Substitutions in a nanobody directed at a bacterial amidase domain

A loop tryptophan, flanked by histidines and a helix bearing acidic side chains, marks the site considered here on a bacterial N-acetylmuramoyl-L-alanine amidase domain-containing protein. All structures and changes in binding described below are computed, not measured.

Target sequence: MIYQAGKYPVLEAILHTSATPGDWWRGKSGEDVLKAFWDWHVNDNGWRKVGYHRVVMPDGEVLHDQRYLRSLYEVGAHVAERNRGTVGICMVPVKTVDRMGEFSDFYTMAQKMAVREYLKDLKGLTDLKWVTGHNDYANKLCPGFKVKTGDWL

Starting nanobody (VHH) sequence: EVQLVESGGRLVRTGGSLRLSCAASGYTDRGYAMGWFRQAPGKEREVVAAITGTGRRTWYADSVKGRFTISRDNAKNTVYLQMNSLKPEDTAVYYCARRDIPDPSLNYPAYYLYWGQGTQVTVSS

Numbering is sequential along each chain, with no antibody scheme applied. Substitutions are always in the binder, and each variant is built on and compared with the template, the best design up to that point.

Binding to the target after R57K is predicted to be essentially unchanged. In CDR2, R57 forms a salt bridge with target D44, and lysine keeps this pairing while also reaching D39. Either positive side chain appears to suit this acidic patch. The template keeps R57.

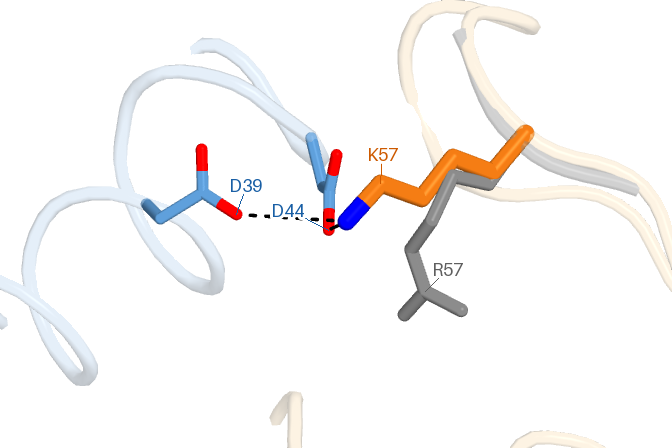
R57K beside target D39 and D44, with the old side chain in gray, the new one in orange and target residues in blue. Throughout, dashed lines are the polar contacts of just the one model drawn; the discussion ignores those that don't recur across predictions.

D100N+P104R reads as a loss for predicted binding. In the template's CDR3, D100 hydrogen-bonds to target H134 and pairs with K140, while P104 rests against target T20 and W40. The variant cannot be placed reliably, so its contacts are unknown and neither substitution can be singled out. Both are dropped.

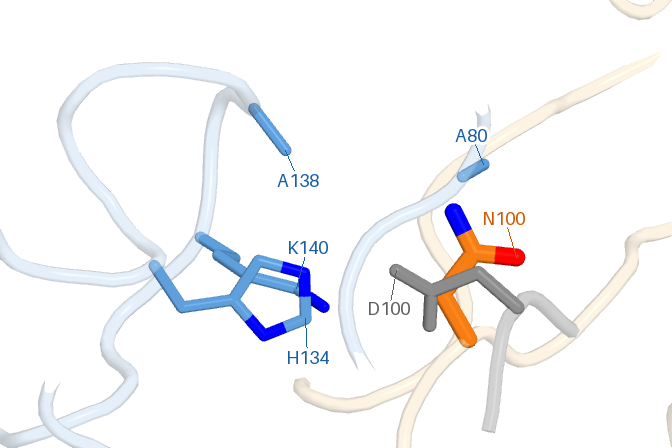
D100N with target A80, H134, A138 and K140.

With T54K, the binder is expected to bind less tightly. T54 in CDR2 hydrogen-bonds to the backbone of target N43 and D44 and lies against D44 and N45. No dependable model of the lysine complex emerges, but a long side chain probably cannot replace the short-range bonding of the threonine hydroxyl. T54 stays.

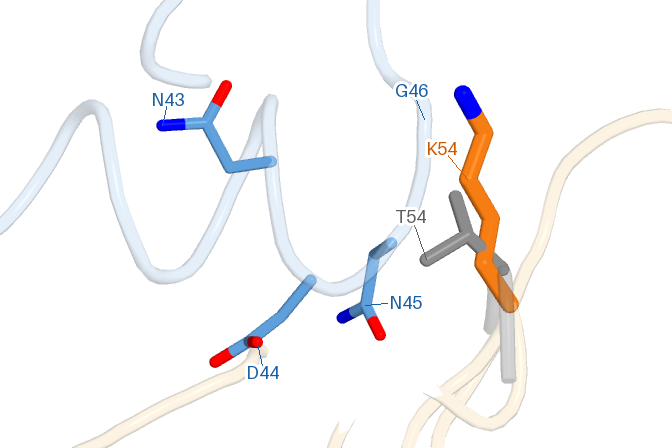
T54K with target N43, D44, N45 and G46.

Variant L113D, modelled against the target, gains affinity. The CDR3 leucine touches target A138, whereas aspartate lies against K140 and forms a salt bridge with it. Binder D100 gives up its bonds to target H134 and K140, and binder A33 its backbone bond to target N45, so the new charge pair seems to outweigh these losses. This variant becomes the template.

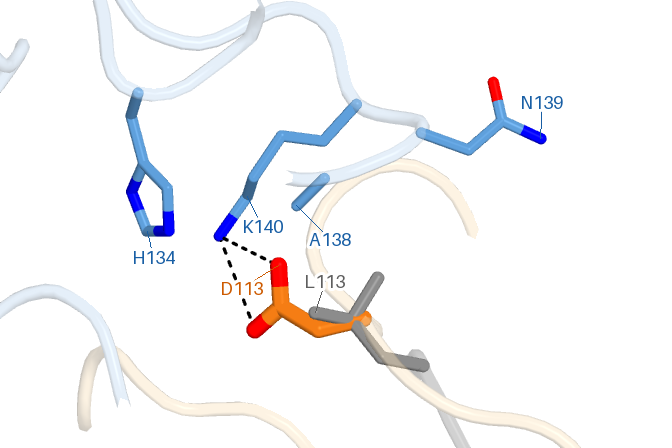
L113D with target H134, A138, N139 and K140.

Predicted binding after P102D+D113Y is sharply reduced. P102 in CDR3 sits among target W40, H41, N45 and W47, and D113 supplies the salt bridge to target K140. The variant has no reliable placement. Putting a charge among aromatic rings and removing the charge pair could each be costly, and neither substitution is kept.

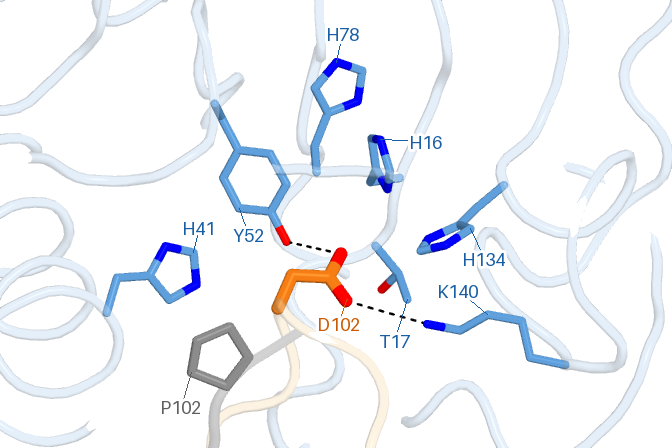
P102D with target H16, H41, Y52, H78, H134 and K140.

D100G comes across as neutral for computed binding. In this template, D100 lies against target A80 and hydrogen-bonds to its backbone, while glycine only grazes H134. Nearby contacts shift, with binder I101 exchanging target H134 for A19 and binder Y111 gaining target L141. The aspartate side chain seems dispensable here, but the template remains as it is.

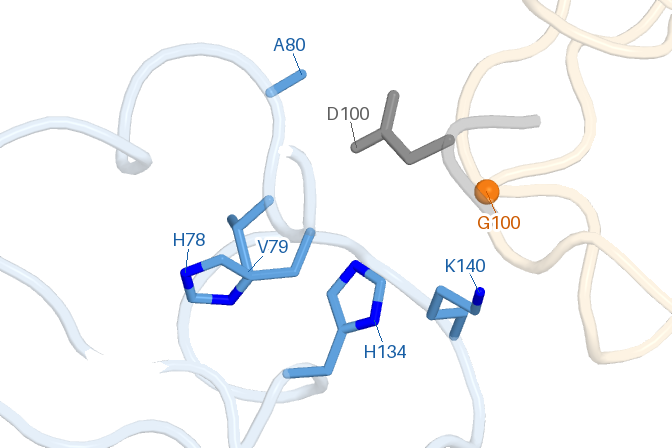
D100G with target H78, V79, A80, H134 and K140.

With R30T+T52I, the binder is expected to bind far less tightly. R30 in CDR1 lies along target W47 and A77, albeit near the like charge of R70, and T52 in CDR2 hydrogen-bonds to the backbone of target D44. Threonine lacks arginine's reach and isoleucine has no hydroxyl, so either change could be responsible. The modelled complex is too uncertain to tell, and both are discarded.

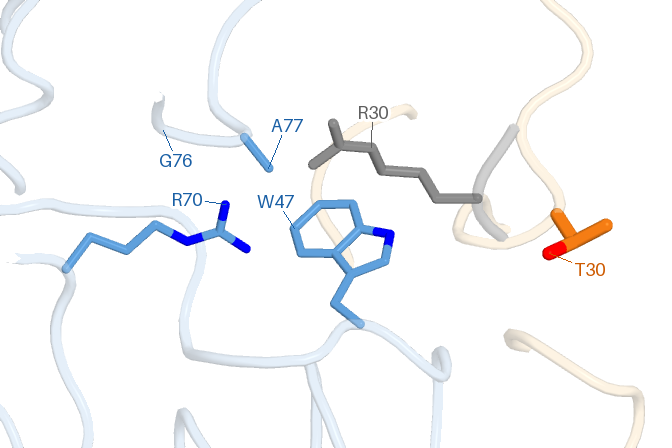
R30T with target W47, R70, G76 and A77.

Variant G53D shows a large loss in predicted affinity. G53 in CDR2 hydrogen-bonds through its backbone to target D44 and N45. Aspartate keeps these bonds and adds contact with N45, but binder T52 loses its bond to target D44, and binder Y32 and R56 lose contact with target W47 and N43, respectively. Added bulk and negative charge beside an acidic helix plausibly disturb the fit. G53 is retained.

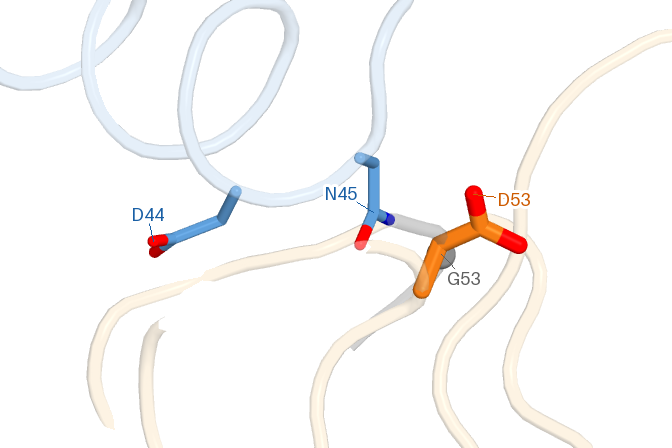
G53D with target D44 and N45.

Binding after P102E is computed to be reduced. Glutamate leaves the proline's place among target W40, H41, N45 and W47, and instead meets A19 and C142, hydrogen-bonds to H134 and pairs with K140. These new interactions apparently do not repay the loss of a compact, rigid ring against aromatic side chains. The template keeps P102.

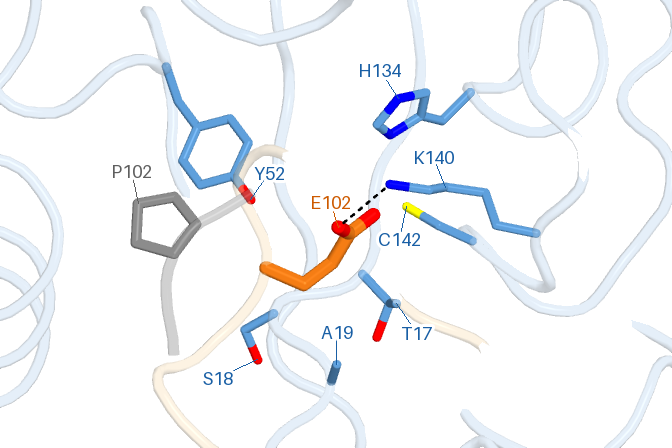
P102E, with the old binder laid onto the new pose, near target A19, Y52, H134, K140 and C142.

R98I amounts to a loss for predicted binding. R98, at the base of CDR3, only brushes target A80, and isoleucine makes no persistent contact, so direct interactions explain little. In CDR1, however, Y27 loses target E81 and Y32 loses target W47, which suggests that the arginine helps position that neighbouring loop. R98 stays.

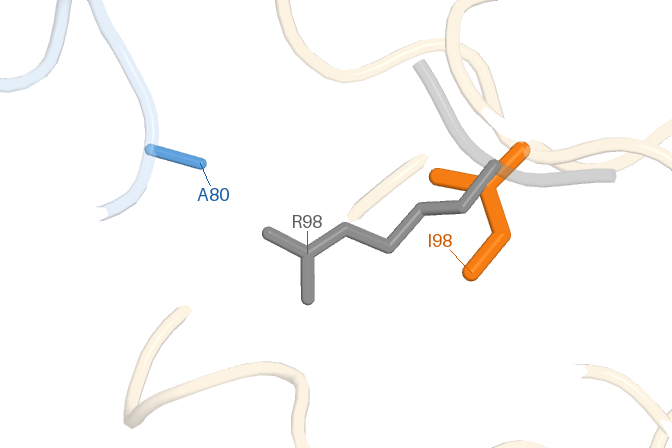
R98I with target A80.

With G31W+R56K, the binder is expected to bind about as tightly as the template. Position 31 in CDR1 bonds to target W47 through its backbone, which tryptophan does as well as glycine. In CDR2, R56 pairs with target D39 and D44 and touches N43, whereas lysine holds none of these contacts. The contacts do not explain why this goes unpenalized, and the substitutions may offset each other. Neither is carried forward.

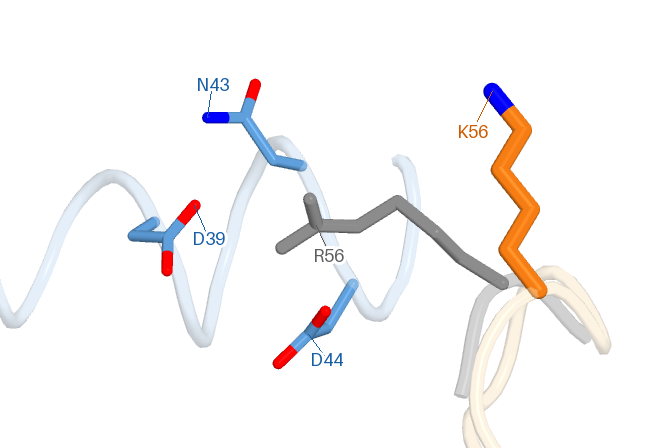
R56K with target D39, N43 and D44.

Variant I101L+Y108A, altered within CDR3, gains predicted affinity. I101 contacts target Y52, H78 and H134, and leucine keeps Y52 and H78 while trading H134 for H16 and W47. Y108 only skims target D98, and alanine has no lasting contact. Leucine, which branches farther from the backbone, may fit the aromatic pocket better, although its contribution cannot be separated from that of Y108A. Both enter the template.

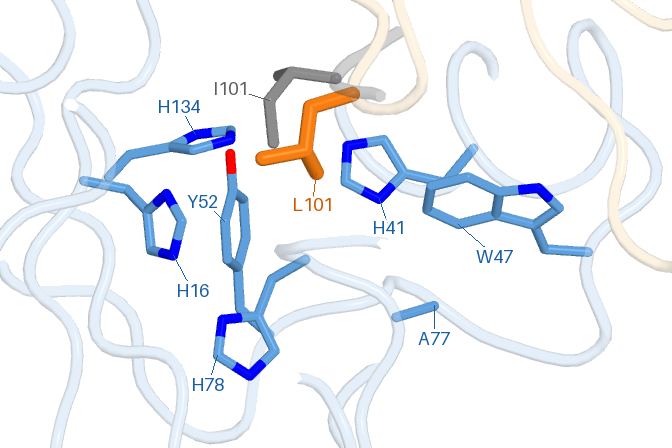
I101L with target H16, W47, Y52, H78 and H134.

Binding after D113Y alone is predicted to be greatly reduced. In the current template, D113 hydrogen-bonds to target H134, touches A138 and forms the salt bridge with K140. Tyrosine instead lies against A138 and N139 and bonds to the backbone of Y137. Since aspartate outranks both leucine and tyrosine, a negative charge facing K140 is probably what matters. D113 is kept.

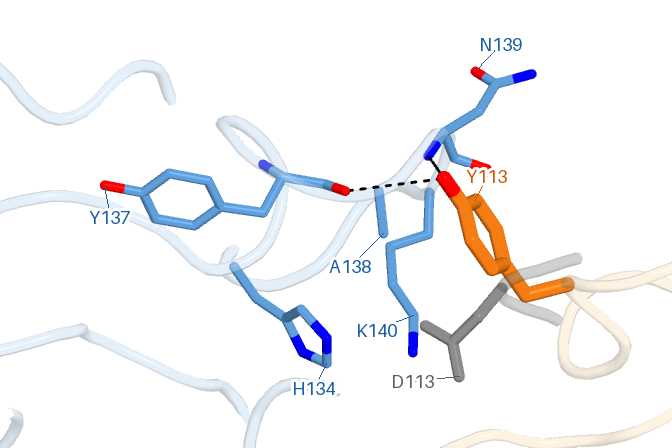
D113Y with target H134, Y137, A138, N139 and K140.

L101E+P109E registers as a heavy loss for modelled binding. L101 nestles among target H16, W47, Y52 and H78, and glutamate exchanges that packing for a hydrogen bond to Y52 and a salt bridge with K140. Position 109, also in CDR3, makes no sustained contact as either residue. Loss of nonpolar filling in the pocket is the likelier cause, though removing P109 could also alter the loop. The pair is rejected.

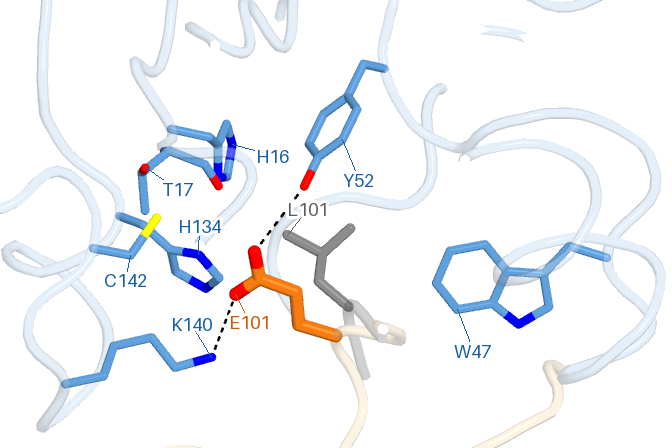
L101E with target H16, W47, Y52, H134 and K140.

With P104R alone, the binder is expected to bind about as tightly as before. Proline touches target T20 and W40, and arginine retains W40, so the position seems tolerant. This hints that the earlier loss with D100N+P104R stems from D100N or from the combination, although the template has since changed. P104 remains.

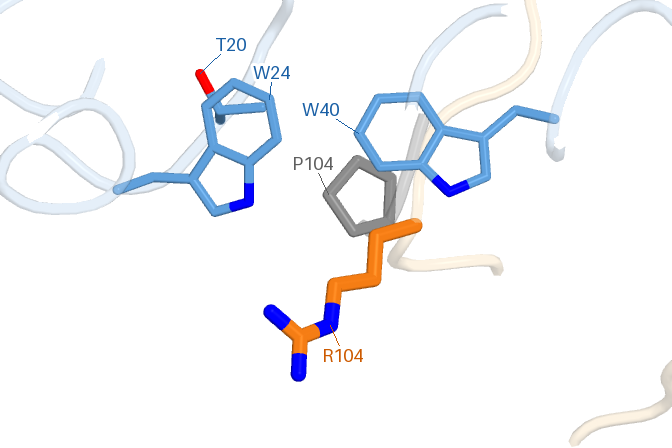
P104R with target T20, W24 and W40.

Variant Y32R+Y111N suffers a large loss in computed affinity. Y32 in CDR1 is only in glancing contact with target N45 here, and arginine settles against W47. Y111 in CDR3 spreads over target T17, A19, V97, K140, L141 and C142, with hydrogen bonds to V97 and K140, while asparagine scarcely reaches A19 and K140. Losing the broad aromatic surface is the more plausible cause, but it is not tested alone. Both tyrosines stay.

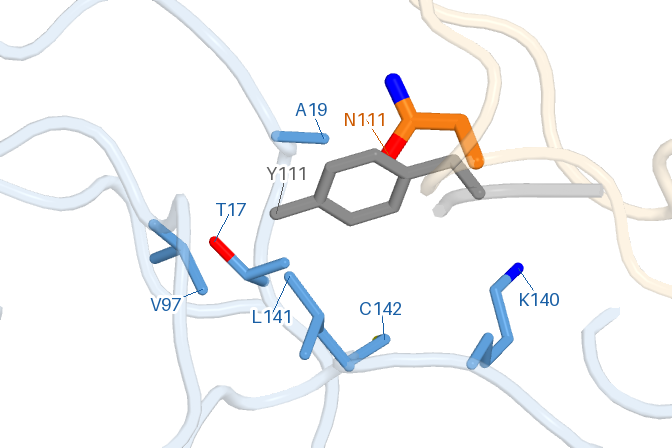
Y111N with target T17, A19, V97, K140, L141 and C142.

Binding after D103G is predicted to be improved. D103 in CDR3 makes only marginal contact with target S18, A19 and W40, and glycine only with W40, so its own contacts do not account for the gain. Elsewhere, binder Y32, D100 and L101 engage target W47, A80 and H134, respectively, and binder R99 no longer sits near the like charge of target K140, though backbone bonds to target N45 and L141 are lost. Glycine may let the loop settle more favorably. D103G is adopted.

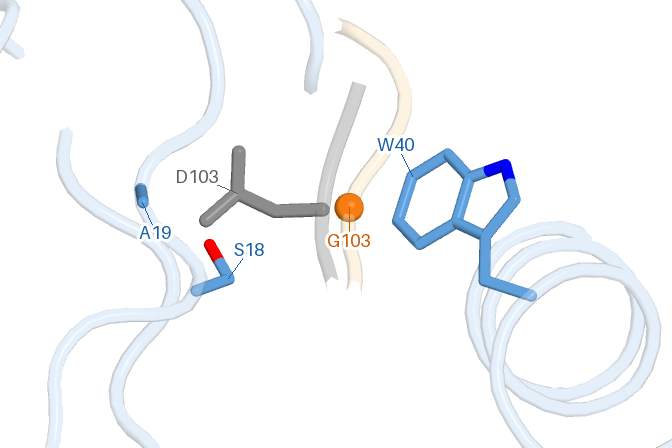
D103G with target S18, A19 and W40.

The best design overall is I101L+D103G+Y108A+L113D. It is predicted to bind far better than the starting nanobody, and its interface is modelled with confidence.

Final sequence: EVQLVESGGRLVRTGGSLRLSCAASGYTDRGYAMGWFRQAPGKEREVVAAITGTGRRTWYADSVKGRFTISRDNAKNTVYLQMNSLKPEDTAVYYCARRDLPGPSLNAPAYYDYWGQGTQVTVSS

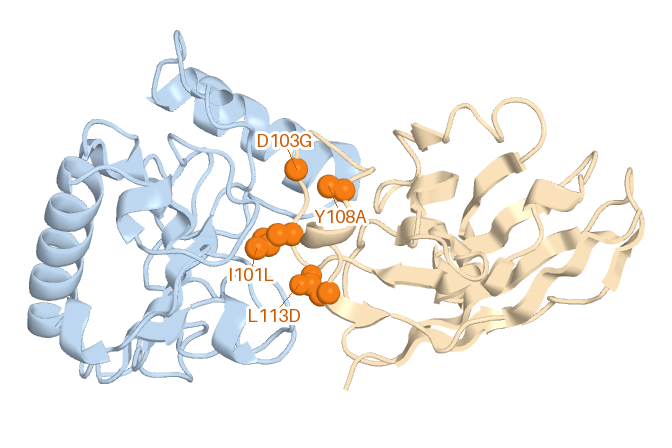
The final complex, with the target in pale blue, the binder in pale orange and side chains that differ from the start as orange spheres.

Against this target, the predictions favor a CDR3 that brings nonpolar side chains to the aromatic part of the site: leucine at 101 among target H16, W47, Y52, H78 and H134, and proline at 102 against target W40, H41 and W47. They also favor glycine at 103, aspartate at 113 facing target K140, and probably tyrosine at 111. In CDR2, they favor small residues that hydrogen-bond along target N43 to N45, namely G53, T54 and probably T52. Binder R98 appears to support CDR1, where R30 and Y32 cover target W47. Positions 57, 100 and 104 each tolerate the single substitution tried.

The changes to avoid are an acidic residue at 53, 102 and probably 101, a long side chain such as lysine at 54, and a bulky uncharged residue at 113. A salt bridge to target K140 accompanies a predicted gain when made from position 113, but not when it comes at the expense of packing at 101 or 102.